# A nanobody against the B chain of heat-labile enterotoxin IIB

This site on the B chain of *Escherichia coli* heat-labile enterotoxin IIB posed a mixed chemical problem. A helix presented alanine, methionine and leucine beside positive charges, while a neighboring loop was acidic. A binder had to cover the nonpolar surface without stranding those charges. All structures and binding effects described here were computed, and none was measured.

Target sequence: KDYPDNVMTAEMRKIAMAAVLSGMRVNMCASPASSPNVIWAIELEAEGSGSGASQFFKDNCNRTTASLVEGVELTKYISDINNNTDGMYVVSSTGGVWRISRA

Starting nanobody: EVQLQASGGGLVQAGGSLRLSCAASGSFLSDYLMAWYRQSPGKERELVAKSIFGRTKYADSVKGRFTISNDAAKNTVDLQMNSLKPEDTAVYYCNAIFIDGDTSNDDYEEVWGQGTQVTVSS

Modelled complex:
Amino acid sequence: KDYPDNVMTAEMRKIAMAAVLSGMRVNMCASPASSPNVIWAIELEAEGSGSGASQFFKDNCNRTTASLVEGVELTKYISDINNNTDGMYVVSSTGGVWRISRA
Amino acid sequence: EVQLQASGGGLVQAGGSLRLSCAASGSFLSDYLMAWYRQSPGKERELVAKSIFGRTKYADSVKGRFTISNDAAKNTVDLQMNSLKPEDTAVYYCNAIFIDGDTSNDDYEEVWGQGTQVTVSS
Repeated sequence: KDYPDNVMTAEMRKIAMAAVLSGMRVNMCASPASSPNVIWAIELEAEGSGSGASQFFKDNCNRTTASLVEGVELTKYISDINNNTDGMYVVSSTGGVWRISRA
Repeated sequence: EVQLQASGGGLVQAGGSLRLSCAASGSFLSDYLMAWYRQSPGKERELVAKSIFGRTKYADSVKGRFTISNDAAKNTVDLQMNSLKPEDTAVYYCNAIFIDGDTSNDDYEEVWGQGTQVTVSS
């Protein structure tokens, strides 16, 4: 199980919101099998450190079905309030779109 | 709800140091994007430093001189200002954004503290 229950998805949504509101970049682990790709893990990128995700994040993301996406500037989040299972969409400065499940 | 009180301002000579503190009441700061802004007369308010989830971001003009830090025991966000310059003279404001990813609309709330004057003499 690449991501845990609702508690972990709530934390991922908080991290995404923090990134949009702060201008900090994120590293993401996302499934390429869906459109938009579903985020399985996300972390804020450290400012002023070398590029790239922490080794722990990389190790957990290097799975056969998930892709590491580093240094992404998120500019927008969109909450889907029509349904408790839809979640949050995030959009990057280059127009990339990902989804974090709510359930 | 959450109220912010900034303190620690004052008059200091160039090259000196000052520590600002922003005390929060009503909630823990762990779920808040905390920031310090400053405003000089006739200028727009500008970001000085931000902190969330152990990550920080600084304005270029203060990198290496200022350090933002959280003190969970005191429920404060502090700004250590070293190597102060006359151009750092400003009213400093702390700001908090509560980030709530648990609601169906993923809302956030923004709170501003009262300013504290920092004056750096040459």

Numbering runs sequentially along each chain, without an antibody scheme. Each step mutated the baseline, the best nanobody up to that point.

## The helix face and CDR3

Step 1, F53→L + I99→L, was predicted to weaken binding. In CDR2, F53 had packed against target K14, I15, A18 and L44, and leucine no longer reached K14. In CDR3, L99 kept target K14 and M17 but lost A18 and L21. Both changes preserved hydrophobicity, suggesting that shape mattered too. The starting design remained the baseline.

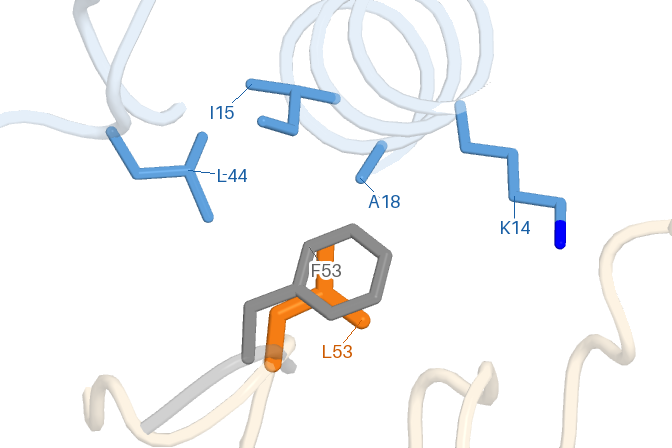
F53→L beside target K14, I15, A18 and L44, with the old side chain gray, the new one orange and target residues blue. Throughout, dashed lines are the polar contacts of just the one model drawn; the description keeps to bonds found in a majority of the models.

With L33→V + F53→Y + S104→D in step 2, predicted affinity rose. Y53 retained the phenylalanine's contacts, while the shorter V33 in CDR1 kept target S22 and gave up L21. In CDR3, D104 settled against target I81, which serine had only grazed, and binder D31 gained packing on target K14. No single mutation could be credited, and all three entered the baseline.

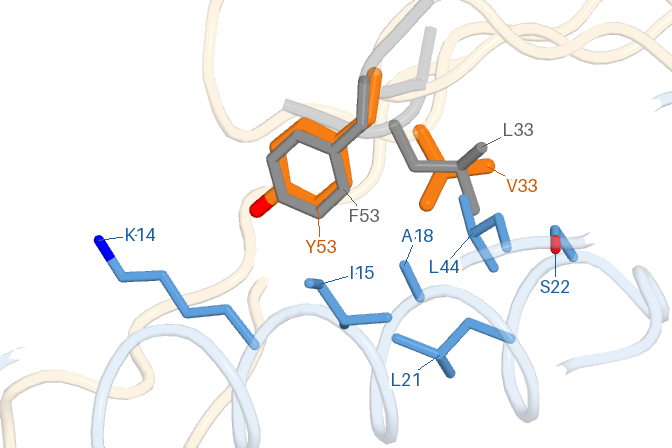
F53→Y and L33→V with target K14, A18, L21, S22 and L44.

Step 3 introduced T56→N + D106→I, and predicted affinity fell sharply. T56 in CDR2 had been peripheral, but D106 in CDR3 had formed a salt bridge with target R13, hydrogen-bonded to Y77 and S79, and packed against M17 and M88. Isoleucine lacks the carboxylate, a plausible cause, although the variant had no reliable pose to inspect. It was dropped.

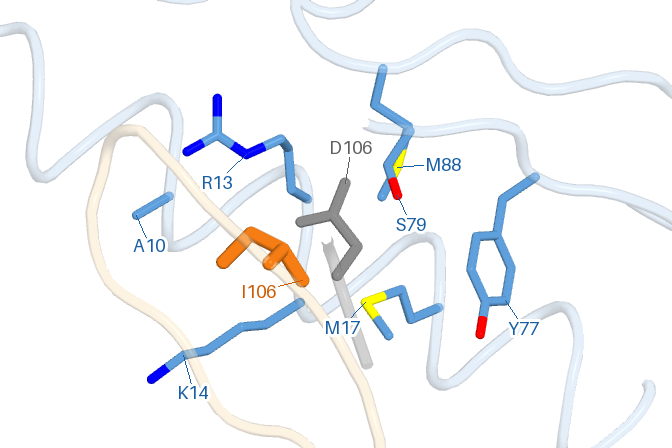
D106→I near target R13, M17, Y77, S79 and M88.

I99→Y + D106→G, step 4, was predicted to weaken binding greatly and was discarded. Glycine removed that same carboxylate, while tyrosine put a large ring where isoleucine had fitted against the target helix. Either could have been responsible, since the model could not place the variant confidently.

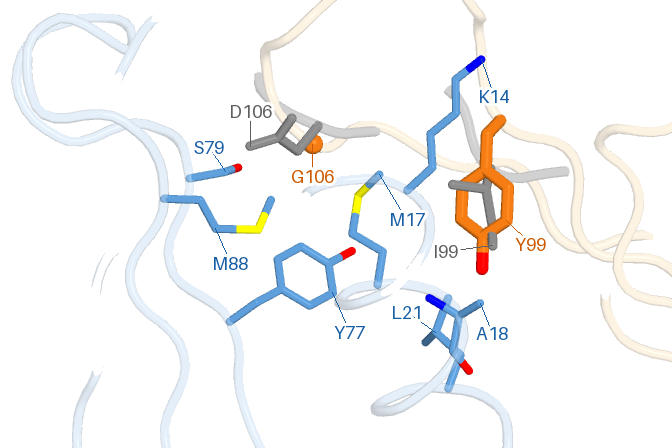
D106→G and I99→Y with target K14, M17, A18, L21 and S79.

## The CDR2 edge and the neighboring loops

Predicted affinity fell in step 5, R55→Y + D104→P. Tyrosine preserved the arginine's packing on target M24, L44 and A46, but not its hydrogen bond to the L44 backbone. P104 loosened its contact with target I81, and binder Y53 lost target K14 and L44. A new backbone hydrogen bond from binder N105 to target S79 apparently did not compensate, so the baseline stood.

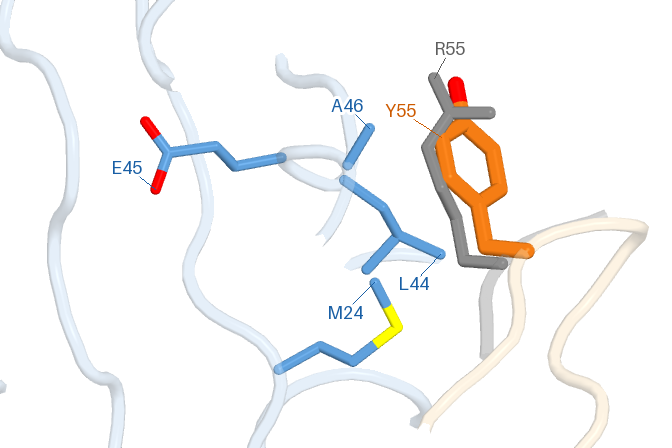
R55→Y beside target M24, L44, E45 and A46.

Step 6 combined K57→Q + G101→W and was predicted to weaken binding severely. K57 in CDR2 had hydrogen-bonded to the target G23 backbone and lain against M24, which the shorter, neutral glutamine might do less well. G101 in CDR3 sat close to target A10, R13 and K14, where tryptophan may have been too large. No dependable pose emerged, and neither mutation was kept.

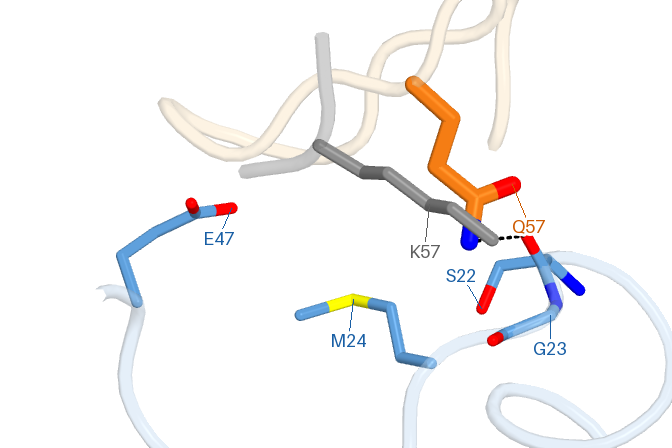
K57→Q near target S22, G23, M24 and E47.

For D31→P + G101→D in step 7, the drop in predicted affinity was large. Proline removed a CDR1 salt bridge to target K14 and would restrict the loop's backbone. Aspartate at 101 might have seemed suited to target R13 and K14, but partly burying a charge can be costly. With the pose uncertain, these remained inferences, and the pair was rejected.

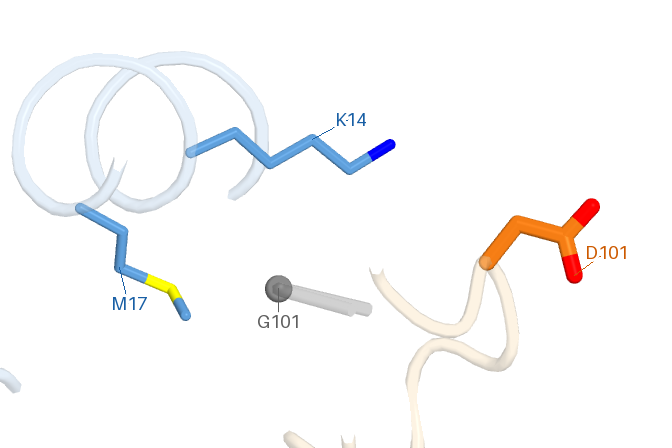
G101→D near target K14 and M17, with the variant laid onto the earlier design's pose.

Step 8, R55→Y + T56→D + I97→P, was predicted to weaken binding greatly. It replaced the hydrogen-bonding arginine, put a negative charge near target E47, and inserted proline at the base of CDR3, where I97 had touched target L21. No credible pose distinguished these liabilities, and the baseline was unchanged.

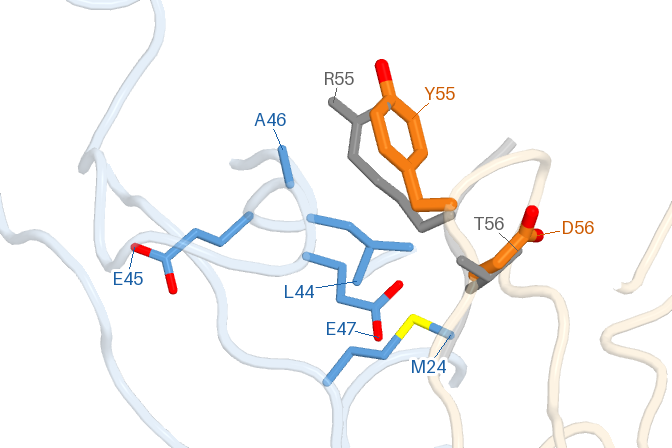
R55→Y and T56→D near target M24, L44, A46 and E47, with the variant laid onto the earlier design's pose.

## Position 53 and the acidic stretch of CDR3

Y53→H + D106→E, step 9, brought a steep fall in predicted affinity. Histidine offered the target's nonpolar patch a smaller, more polar ring. Glutamate kept the charge at 106, but its extra methylene could have disturbed the fit between target R13 and S79. The variant could not be positioned with confidence and was set aside.

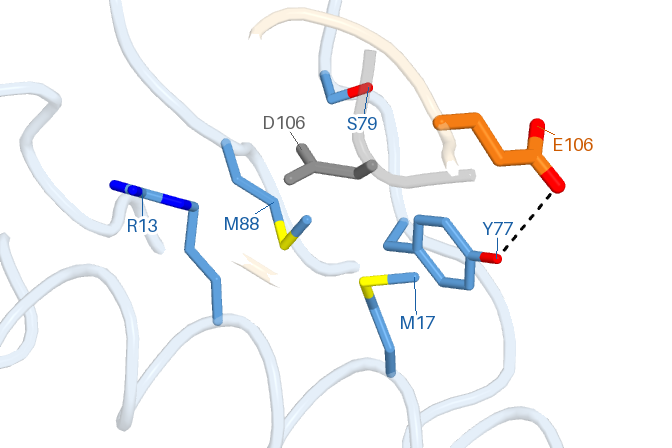
D106→E with target R13, M17, Y77, S79 and M88.

Step 10 tested Y53→H + D107→G, which was predicted to weaken binding strongly. H53 held none of the tyrosine's contacts with target K14, I15, A18 and L44. Position 107 only brushed target M17 before and after, although neighboring D106 lost its packing there. The lost ring contacts seemed the likelier cause, and both mutations were dropped.

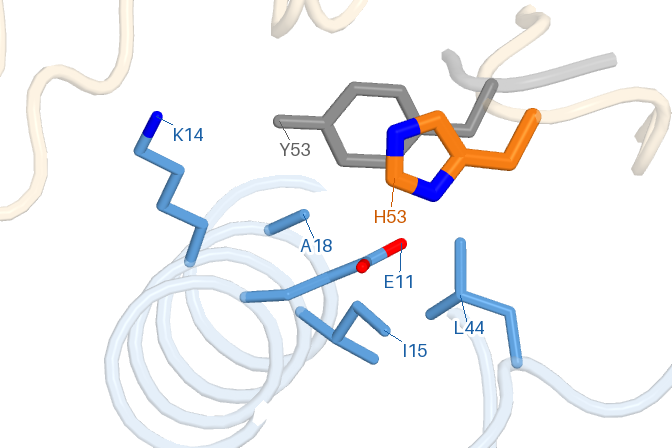
Y53→H beside target K14, I15, A18 and L44.

In step 11, K57→W + D104→W + N105→I lowered predicted affinity drastically. The lysine that had bonded to target G23 was replaced, and two small polar CDR3 residues near target I81 became bulky and hydrophobic. Crowding was possible, but no trustworthy pose showed it. The baseline was retained.

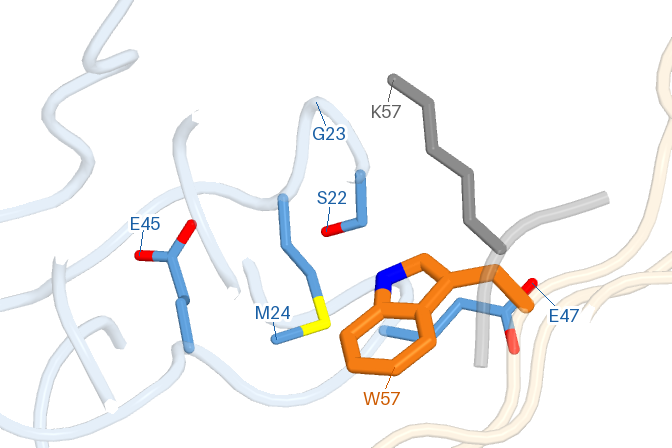
K57→W near target S22, G23, M24 and E47.

D104→F + D106→V + D107→E, step 12, was likewise predicted to weaken binding greatly and was not kept. Valine could not supply the aspartate's side-chain bonds to target R13 and S79, and the pose was again unresolved. Every replacement of D106 had fared badly, though always alongside other mutations.

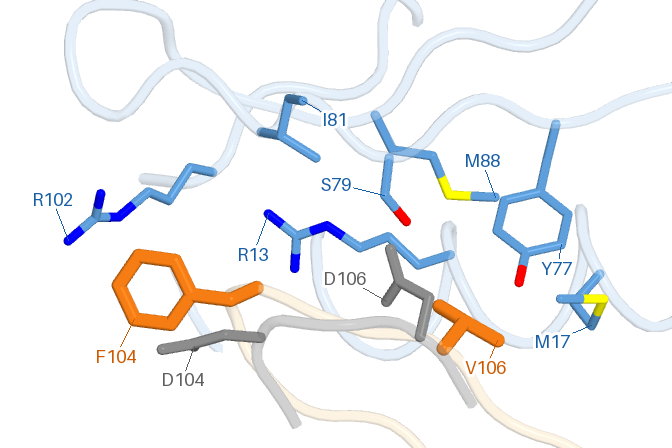
D106→V and D104→F with target R13, S79, I81, M88 and R102.

## Around target E47 and the helix

Step 13, Y58→T + F98→Y, was predicted to strengthen binding. In the baseline, Y58 of CDR2 had scarcely reached target E47, whereas T58 hydrogen-bonded to it through both backbone and side chain. Position 98 in CDR3 made no persistent target contact with either ring, and the salt bridge to target R13 shifted from binder D106 to D102. The short hydroxyl side chain offered the clearest explanation, though it was not tested alone. Both mutations were carried forward.

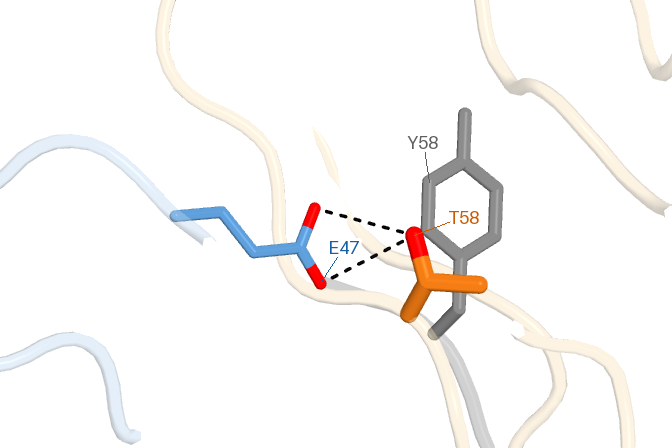
Y58→T beside target E47.

Predicted affinity rose with G101→V + T103→S in step 14. Glycine had offered a backbone hydrogen bond to target R13, while valine packed against A10, R13, K14 and M17. This suggested room for a compact nonpolar group, consistent with the earlier tryptophan and aspartate results. S103 stayed marginal, binder I99 regained target L21, and D106 took the R13 salt bridge back from D102. This became the baseline.

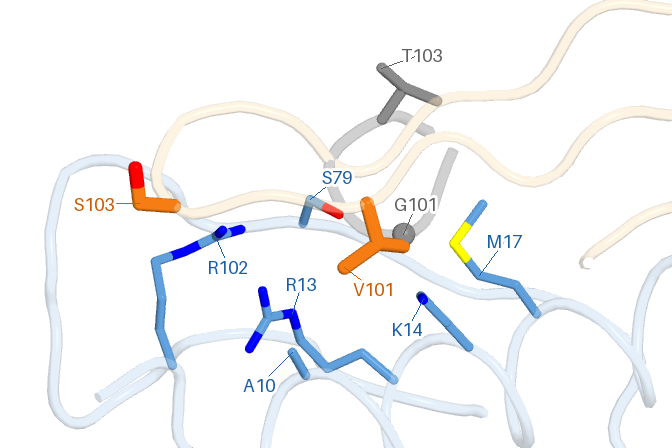
G101→V and T103→S with target A10, R13, K14, M17 and R102.

Step 15 made Y53→H + T56→V + D102→S, and predicted affinity fell steeply. H53 again lost steady contact with the target. Valine, similar to threonine in shape but lacking its hydroxyl, gave up the hydrogen bond T56 now made to target E47. S102 kept a backbone bond to target R13 and added one to R102, but the variant was rejected.

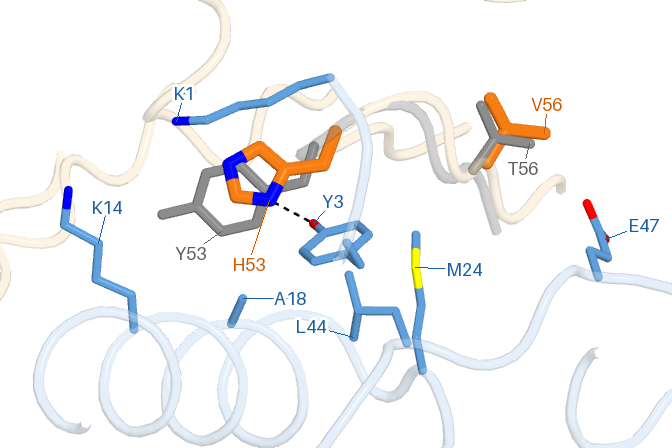
Y53→H and T56→V with target K14, A18, M24, L44 and E47.

V33→Y + I99→F, step 16, was predicted to weaken binding greatly and was discarded. Both rings touched the same target residues as their predecessors, so their own contacts did not explain the result. However, binder K50, T56 and K57 lost hydrogen bonds to target L21, E47 and G23, respectively, suggesting that the added bulk displaced CDR2.

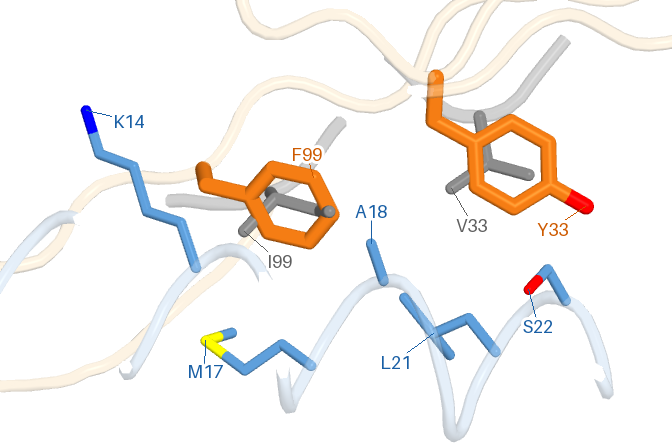
I99→F and V33→Y with target K14, M17, A18, L21 and S22.

## What this target wants

The best design came from step 14 and carried L33→V + F53→Y + Y58→T + F98→Y + G101→V + T103→S + S104→D. Its predicted affinity was far above the starting design's, with moderate confidence in the modelled interface.

Final nanobody: EVQLQASGGGLVQAGGSLRLSCAASGSFLSDYVMAWYRQSPGKERELVAKSIYGRTKTADSVKGRFTISNDAAKNTVDLQMNSLKPEDTAVYYCNAIYIDVDSDNDDYEEVWGQGTQVTVSS

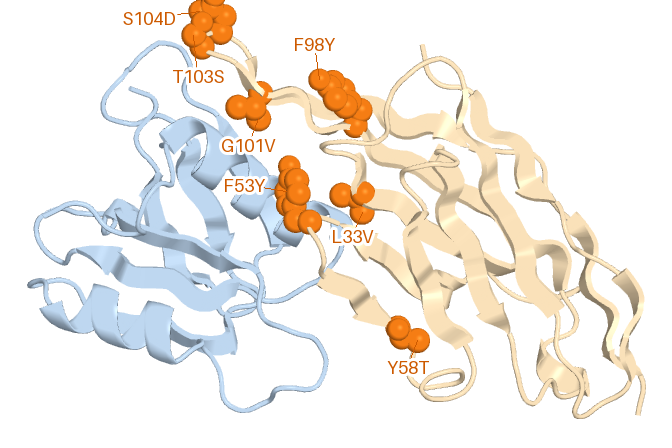
The final complex, with the target pale blue, the binder pale orange and side chains that differ from the start as orange spheres.

The predictions favored close nonpolar packing along the target helix: tyrosine or phenylalanine at binder position 53, isoleucine at 99, and compact valines at 33 and 101. Around that core, they favored D31 and D106 opposite target K14 and R13. They also favored K50, R55 and K57 for bonding to the target backbone, and threonines at 56 and 58 beside target E47, which also paired with framework K63.

They disfavored histidine at 53, large rings at 33, 57, 99 and 101, prolines at the positions tried, and any tested substitute for D106, even glutamate. Because mutations always came in combination, these preferences remained inferences.